# Interface notes on a nanobody against a streptococcal 4'-phosphopantetheinyl transferase

## The isoleucine at the centre

One exposed isoleucine gives this site its character: it stands on a helix of the target, and three separate parts of the binder meet on it. The target is 4'-phosphopantetheinyl transferase from an unclassified *Streptococcus*, and the binder is a nanobody.

Target sequence: MIYGHGIDIQNFERTRVLLEKYDSIMVDLIYTENEWKFIKQCNTDCIFRATLLFSLKESASKALGTGFRGIKYSDIEIKIEKQAYILNIKEGLFKDNFNALLSFTCDRNNIYTSVILEVEYE

Starting nanobody: QVQLVESGGGSVQAGGSLRLSCAASGVDRGRVAMGWFRQAPGKQREFVAAINIPSGSTYYADSVKGRFTITRDNAKNTMYLQMDSLKPEDTAVYYCNARELPSDLSVYEYWGQGTQVTVSS

Here is the predicted structure of the unmutated complex.
């Protein structure tokens, strides 16, 4: 059963400005430690990774129907496993067990993301 | 519309304590870092302390570590700076700062009007 769907668009230049202008305090508002490690491991893809992860988290919050009111950015984590992006939601925040379907595309200026949350039957 | 209102400044003798408050309105607590900067006459504005409002993580300039403590009261949308063991070199105008991240990665930065702290020998 589909629980929710969220879509989002994010601009590469705004991400570049964030990463160049602001300190670790702003980074800590957005990304988990593991997400930041993944972003920093790149040589040339840091802006792409940062923009993608932020947009996926925004899409996820929309699919949950909460936005980030009552949950933190750190309550949603994007993990990378074998070239796939996996959504994790902090245990105990919701009674439902979610299966997440993530997709994205980009053009020259922006990343576009989509998150569908399904309720799992176990 | 974000508004930041400082209070608690004043004059104190060296070794004394003051507690600054910053009441915030219009911020999204899920996406804001708050903090204090100070500016002494003839000097550049310098970082003092900050707090990640959602997580409670704190950050301090080396010159104030162990003497100053930043805390938050999320129910009142208020941030506090407890300043202990004050020194004459802590004399400055103290500014409350908020940095808010909306859903499009634009960073909005807001400043209070400042409150004077004077530490006499």
């Amino acid at each position: 059963m589909i629980y929710g769907h969220g879509i989002d668009i994010q601009n590469f230049e705004r991400t570049r400005v964030l990463l160049e202008k602001y300190d670790s305090i702003m980074v800590d508002l957005i990304y988990t430690e593991n997400e930041w490690k993944f972003i920093k491991q790149c040589n040339t893809d840091c802006i792409f990774r940062a923009t993608l992860l932020f947009s996926l988290k925004e899409s996820a919050s929309k699919a949950l129907g909460t936005g980030f009111r009552g949950i933190k950015y750190s309550d949603i984590e994007i993990k990378i496993e074998k070239q796939a992006y996996i959504l994790n939601i902090k245990e105990g925040l919701f009674k439902d067990n979610f299966n997440a379907l993530l997709s994205f595309t980009c053009d020259r200026n922006n990343i576009y993301t989509s998150v569908i949350l399904e309720v799992e039957y176990e | 519309q974000v508004q930041l209102v400082e209070s608690g400044g004043g004059s104190v003798q060296a070794g004394g304590s003051l507690r600054l408050s910053c009441a915030a309105s219009g911020v999204d607590r899920g996406r804001v870092a708050m903090g204090w900067f100070r500016q002494a006459p003839g000097k550049q504005r310098e970082f003092v302390a900050a707090i990640n409002i959602p997580s409670g993580s704190t950050y301090y300039a080396d010159s104030v570590k162990g003497r100053f403590t930043i805390t938050r009261d999320n129910a009142k949308n208020t941030m506090y700076l407890q300043m202990d063991s004050l020194k004459p070199e802590d004399t400055a105008v103290y500014y409350c700062n908020a940095r808010e991240l909306p859903s499009d990665l634009s960073v909005y930065e807001y400043w209070g009007q400042g409150t004077q702290v004077t530490v006499s020998s």

Residues are numbered sequentially along each chain, not by an antibody scheme. The isoleucine is Ile25 of the target, touched in the starting model by the binder's Phe47, Ala50 and Tyr59. Around it lie greasy target residues (Met26, Leu29, Ile30, Phe54) and charged ones (Arg14, Asp23, Asp28, Lys72). Nothing here is measured: a structure prediction model supplies the structures, and its scoring of the interface supplies every effect on binding. Each step below alters the baseline, meaning the best design so far.

## CDR3 tip and the Ile25 patch

Step 1 combines V32P in CDR1 with L105F in CDR3. The pair brings a large predicted loss, and the baseline stays. Val32 only grazes the target's Leu29, whereas Leu105 sits against Thr15 and Phe54. The model finds no reliable placement for the double mutant, so its contacts cannot be read. The larger Phe105 may fit poorly, but V32P could equally be responsible.

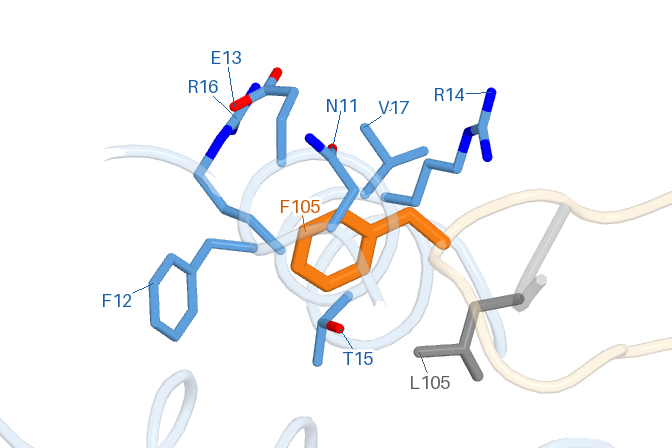
L105F, with the old side chain gray, the new one orange and target residues including Arg14 and Thr15 blue; the variant is laid onto the earlier design's pose. Only one of the repeated predictions is pictured each time, with dashes for its possible hydrogen bonds; a bond that most other predictions lack is treated as absent in the text.

Step 2 joins A50F in CDR2 to R99F in CDR3. Together they are expected to reduce affinity greatly, so neither is kept. In the baseline, Ala50 rests on Ile25, while Arg99 packs against Tyr22 and Met26 and forms a salt bridge with Asp23. The new pose is too uncertain to interpret. Phenylalanine cannot replace the charge of Arg99, a plausible part of the loss.

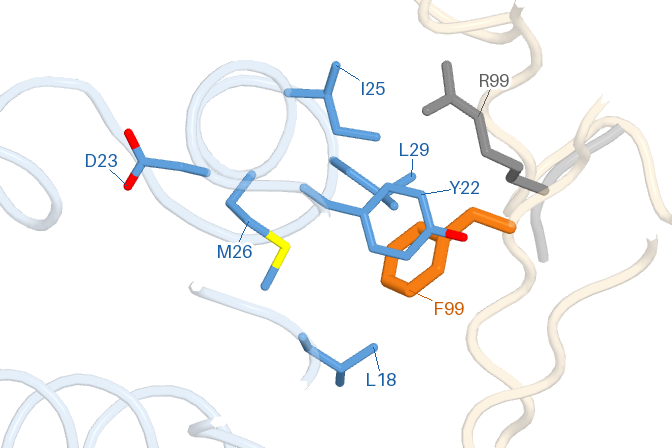
R99F beside the target's Tyr22, Asp23 and Met26.

Step 3 tests A50L alone, giving a predicted loss that is clear but smaller in rank than the previous one. The baseline is unchanged. Ala50 lies on Ile25, and with leucine the model no longer settles on a dependable pose. The likeliest reason is size: there may be little room for a bigger side chain here.

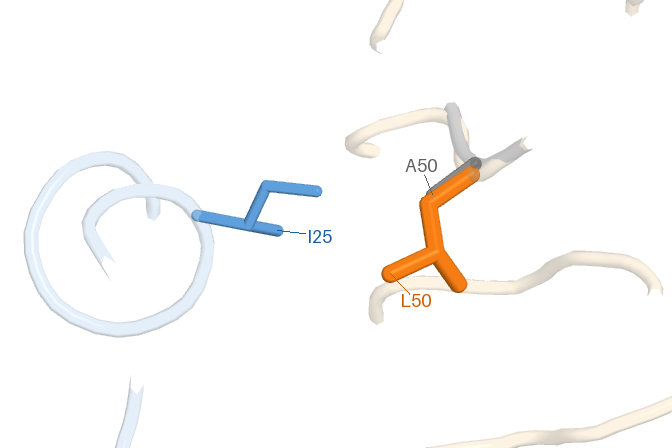
A50L facing the target's Ile25.

## CDR3 against the helices

Step 4 makes the mutations D28N in CDR1 and L105M in CDR3. A predicted gain follows, and both enter the baseline. Asp28 has no steady contact before the change, and Asn28 just brushes the target's Phe68. Leu105 touches Thr15 and Phe54; Met105 keeps both and adds Leu18 and Tyr31, while Val107 also gains Leu18. The longer methionine probably reaches more of the greasy surface, though the step does not isolate it from D28N.

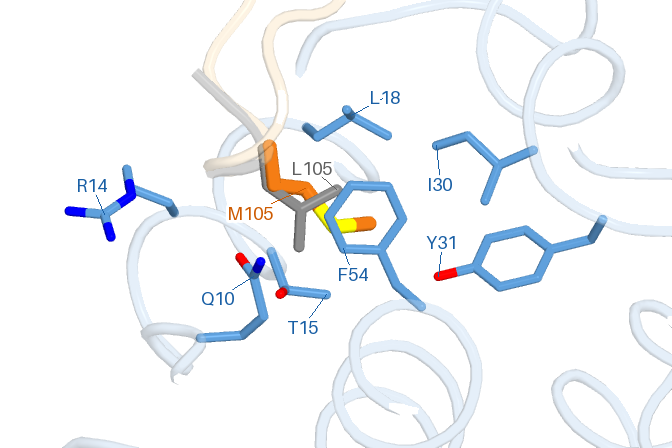
L105M among the target's Thr15, Leu18, Tyr31 and Phe54.

Step 5 introduces A33P in CDR1 and R99N in CDR3. The outcome is a large predicted loss, and both are dropped. Ala33 makes only light contact with Ile25 and Leu29, while Arg99 pairs with Asp23 and packs on Met26. No trustworthy pose emerges for the variant. Asparagine carries no charge to offer Asp23, which may contribute, but the proline remains a second suspect.

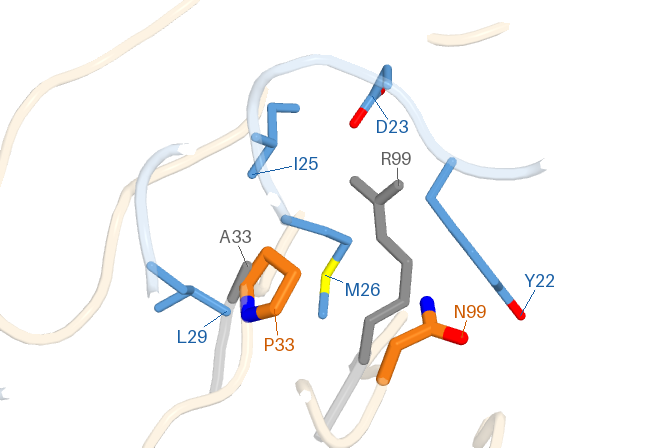
R99N and A33P near the target's Asp23, Ile25 and Met26, with the variant laid onto the earlier design's pose.

Step 6 sets R31K in CDR1 alongside L101P in CDR3. This pair is expected to reduce affinity greatly and is not adopted. Arg31 packs on Tyr73, and Leu101 fills a greasy area formed by Met26, Ile30, Phe54 and Tyr73. The variant's placement is unreliable. Since lysine preserves the positive charge at 31, the exchange at 101 looks the more disruptive, but that is only an inference.

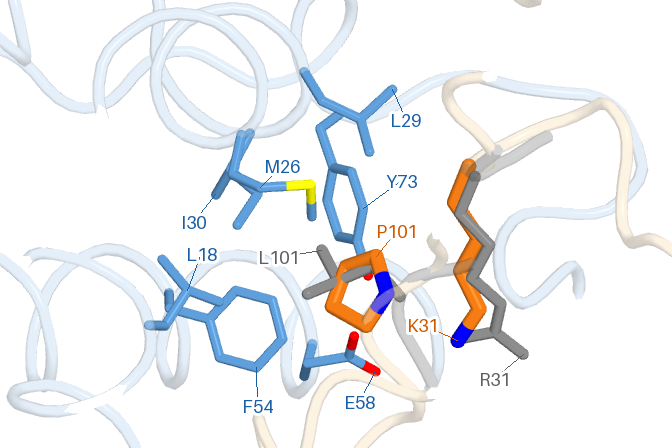
L101P and R31K with the target's Met26, Ile30, Phe54 and Tyr73.

## CDR2 around Asp28

Step 7 changes Tyr59 of CDR2 and Asp104 of CDR3 through Y59D and D104E. A predicted loss results, and the baseline holds. Tyr59 packs on Ile25 and hydrogen-bonds to Asp28; Asp59 retains the packing but not the bond, and Phe47 comes away from Ile25. At 104, the backbone hydrogen bond to Arg14 persists. Placing a negative Asp59 near the negative Asp28 is probably unfavorable.

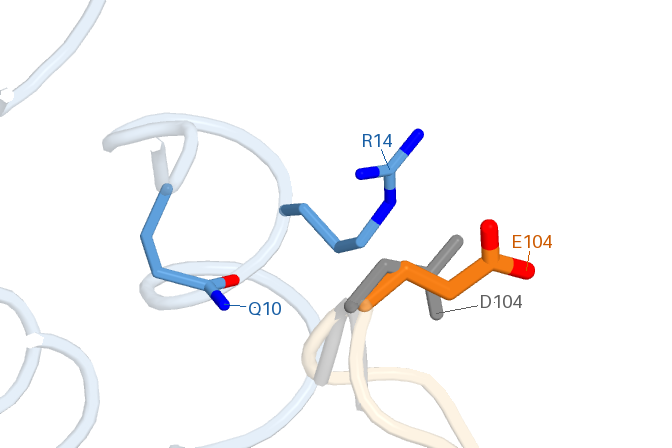
D104E beside the target's Gln10 and Arg14.

Step 8 consists of S57R alone, in CDR2. It is expected to enhance affinity, and Arg57 joins the baseline. Ser57 has no steady partner on the target, whereas Arg57 forms a salt bridge with Asp28. Arg31 loses its packing on Tyr73 in the same model. The new pairing of opposite charges offers a simple explanation for the gain.

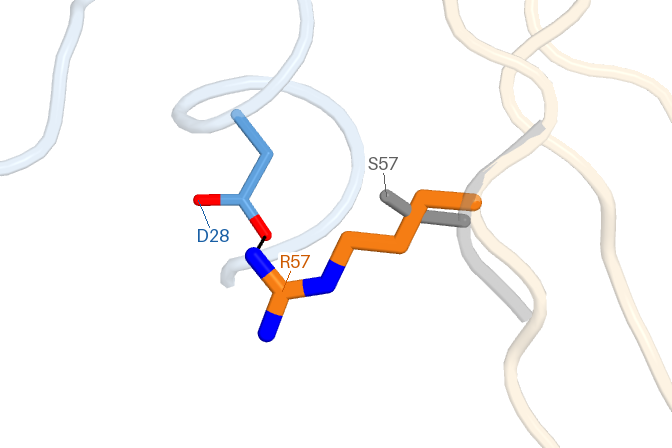
S57R opposite the target's Asp28.

Step 9 applies Y59R in CDR2 and S106Y in CDR3. The result is a predicted loss, so the baseline keeps Tyr59 and Ser106. Arg59 hydrogen-bonds to Ser24 but gives up both the packing on Ile25 and the bond to Asp28. Position 106 grazes Arg14 before and after. Ala33, Ala50 and Asn52 close in on Ile25, while Phe47 leaves it and Leu101 loses Met26 and Tyr73. Losing the aromatic ring at 59 may outweigh the added charge.

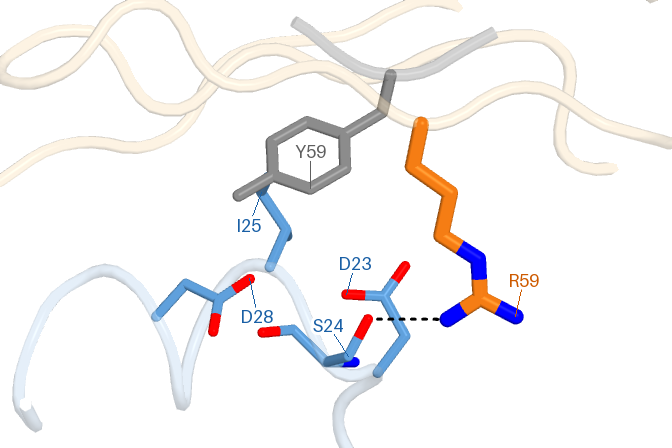
Y59R near the target's Ser24, Ile25 and Asp28.

## CDR1 and the Phe68 loop

Step 10 brings together G30A in CDR1 and R99V in CDR3. Affinity is expected to fall greatly, and neither mutation is retained. Ala30 makes slight contact with Phe68, as Gly30 does, and also with Ile71. Val99 still packs on Tyr22 and Met26, but the salt bridge with Asp23 is gone. Arg31 regains Tyr73 and Glu109 contacts Tyr22, while Asp104 no longer packs on Arg14. The missing charge at 99 is a reasonable, unproven cause.

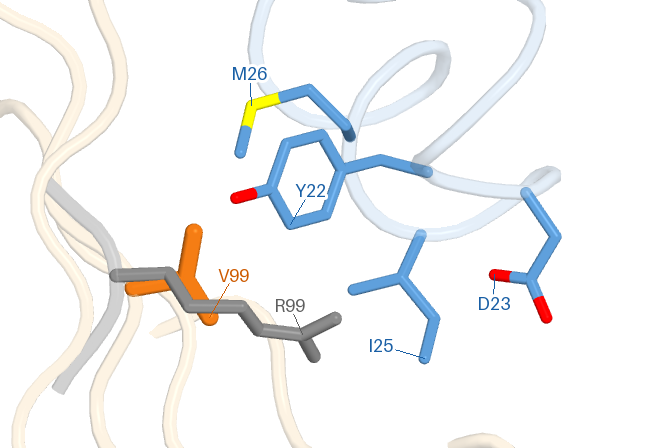
R99V beside the target's Tyr22, Asp23 and Met26.

Step 11 pairs G30L in CDR1 with P102G in CDR3. It yields a predicted gain, and both are carried forward. Where Gly30 merely brushes Phe68, Leu30 packs on Arg69, Gly70 and Ile71. Gly102 touches Phe54 lightly, as Pro102 does, and now Tyr73 too. The side chain of Asn28 hydrogen-bonds to the backbone of Phe68, and Arg31 packs on that same phenylalanine. Leucine's added greasy surface is a likely contributor, but P102G is not tested apart from it.

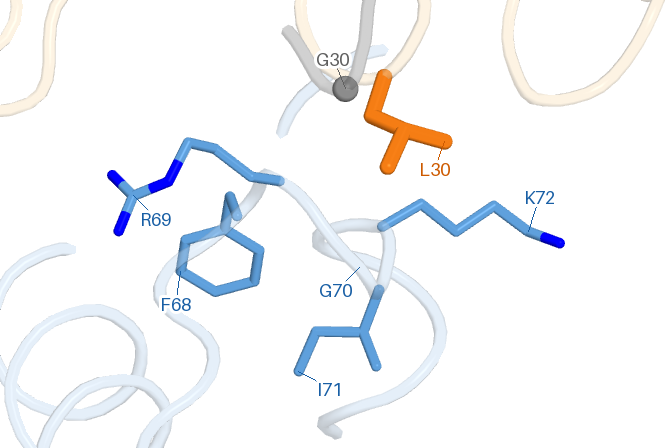
G30L against the target's loop residues Phe68, Arg69, Gly70 and Ile71.

Step 12 mutates CDR2 and CDR3 with Y59H and L101G. A large predicted loss follows, leaving the baseline as it is. Tyr59 had packed on Ile25 and bonded to Asp28; Leu101 had covered Met26, Ile30, Phe54 and Tyr73. The model gives no pose firm enough to show what replaces them. Glycine removes the whole greasy side chain at 101, which could account for much of the loss.

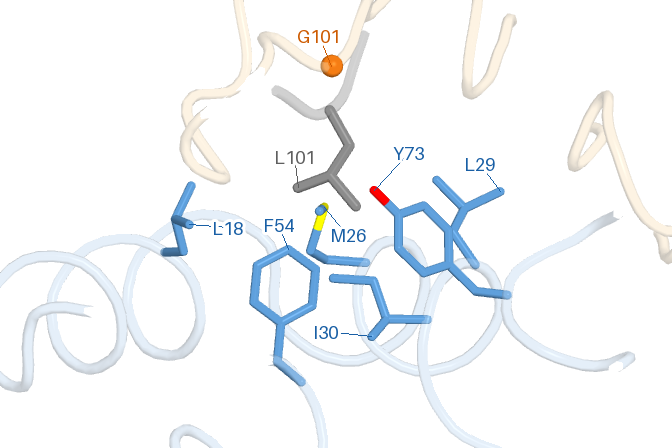
L101G among the target's Met26, Ile30, Phe54 and Tyr73.

## The middle of CDR3

Step 13 tries S103H by itself. Predicted affinity is essentially unchanged, and Ser103 remains in the baseline. The backbone of residue 103 hydrogen-bonds to Gln10 in both versions. His103 also packs on Glu58 and hydrogen-bonds to it, yet the contacts do not explain why these additions bring no benefit.

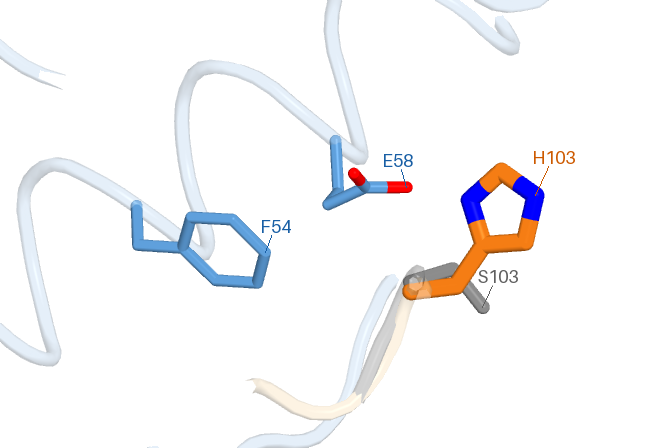
S103H near the target's Phe54 and Glu58.

Step 14 exchanges neighboring residues through L101I and G102L. The prediction is neutral, and the baseline is not updated. Ile101 keeps Ile30, Phe54 and Tyr73, trading Met26 for Leu29. Leu102 touches Phe54 and Tyr73 as lightly as Gly102 does. Elsewhere, Glu109 gains a hydrogen bond to Tyr22 and Met105 loses its packing on Arg14. Isoleucine is as greasy as leucine and similar in size, which may be why little changes.

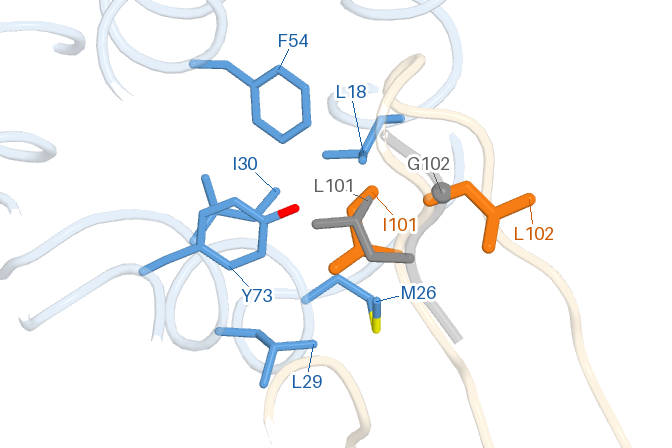
L101I and G102L with the target's Leu29, Ile30, Phe54 and Tyr73.

Step 15 places R31L in CDR1 together with L101G in CDR3. Affinity is expected to drop greatly, and both are rejected. Arg31 packs on Phe68 and Tyr73, and Leu101 on Met26, Ile30, Phe54 and Tyr73. With the variant's pose unresolved, neither set of contacts can be followed. The emptied position 101 again offers a plausible reason, without excluding the lost charge at 31.

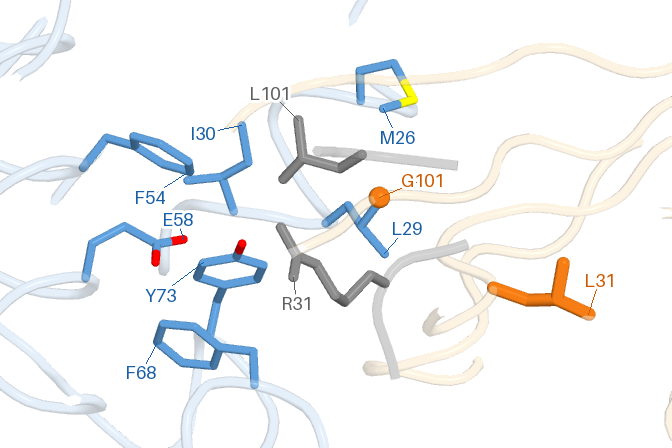
L101G and R31L near the target's Phe54, Phe68 and Tyr73, with the variant laid onto the earlier design's pose.

## CDR2 over Leu29 and Lys72

Step 16 alters CDR2 twice, with P54R and R57Y. The model predicts a large loss, and the baseline retains Pro54 and Arg57. Pro54 packs on Leu29 and Lys72; Arg54 keeps only Lys72, a residue of like charge. Tyr57 finds no steady partner, so the salt bridge with Asp28 disappears. Unfavorable charge changes at both positions probably contribute.

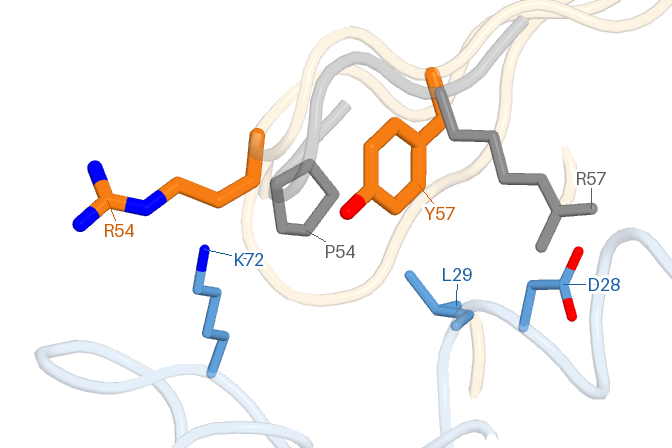
P54R and R57Y near the target's Asp28, Leu29 and Lys72.

Step 17 combines R31K in CDR1 with N52L in CDR2. The effect is a predicted gain, and both become part of the baseline. Lys31 holds the same contacts as Arg31, with Phe68 and Tyr73. Asn52 uses its side chain to hydrogen-bond to the backbone of Asp28; Leu52 instead packs on Ile25, Asp28 and Leu29, and Leu101 gains Leu29. A greasy residue plausibly suits this patch better than a polar one, though the pair is not separated.

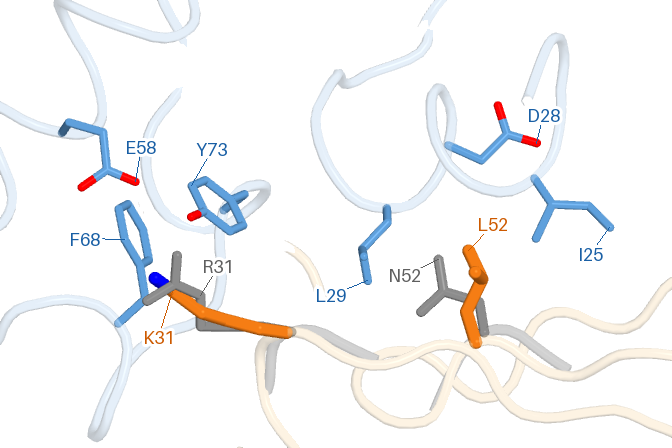
R31K and N52L with the target's Ile25, Leu29, Phe68 and Tyr73.

Step 18 introduces P54H in CDR2 and L101F in CDR3. Together they are expected to reduce affinity greatly, and the baseline stands. His54 still packs on Leu29 and Lys72. Phe101 gains Leu18 but loses Leu29, while Leu52 leaves Ile25 and Val107 leaves Leu18. The bulkier ring at 101 may disturb its neighbors, although the contacts alone do not account for so large a loss.

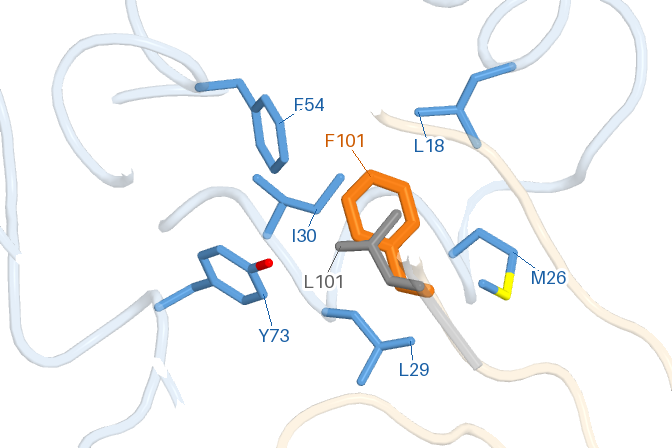
L101F among the target's Leu18, Met26, Leu29 and Phe54.

## The final complex

The best design is therefore the one reached at step 17. It carries D28N, G30L, R31K, N52L, S57R, P102G and L105M, and its predicted gain over the starting nanobody is large.

Final nanobody: QVQLVESGGGSVQAGGSLRLSCAASGVNRLKVAMGWFRQAPGKQREFVAAILIPSGRTYYADSVKGRFTITRDNAKNTMYLQMDSLKPEDTAVYYCNARELGSDMSVYEYWGQGTQVTVSS

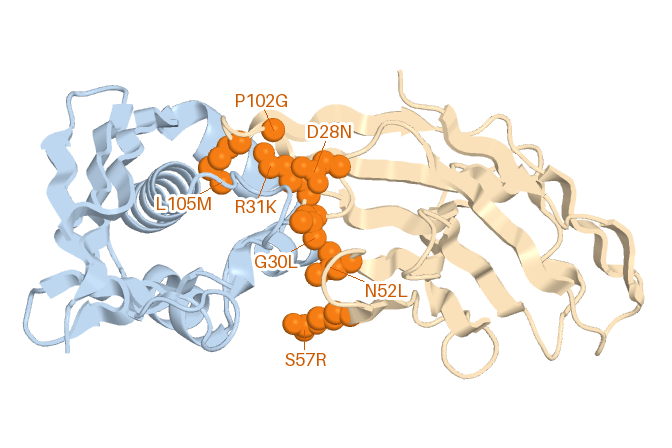
The whole final complex, with the target pale blue, the binder pale orange and the side chains that differ from the start shown as orange spheres.

## What this target wants from a binder

The predictions favor a greasy core with well-placed charges around it. Position 101 wants a medium-sized greasy side chain over Ile30, Phe54 and Tyr73: leucine serves, isoleucine appears neutral, and proline, glycine and phenylalanine all occur in losing pairs. Methionine at 105 and leucines at 30 and 52 extend that surface, each with support from a paired gain only. Position 50, against Ile25, is best kept small, as A50L shows on its own.

Among the polar positions, Arg57 has the clearest case, since S57R alone gives a gain alongside a salt bridge with Asp28. Tyr59 combines packing on Ile25 with a hydrogen bond to Asp28, and each pair that replaces it loses. Arg99 also appears worth keeping, although the final model shows it packing on Tyr22 and Met26 without a listed salt bridge to Asp23. A positive residue at 31 is compatible with the best design.

The predictions advise against added positive charge near Lys72, negative charge near Asp28 and extra bulk over Ile25. Prolines at 32, 33 and 101 also appear only in losing pairs, so their individual effects remain open.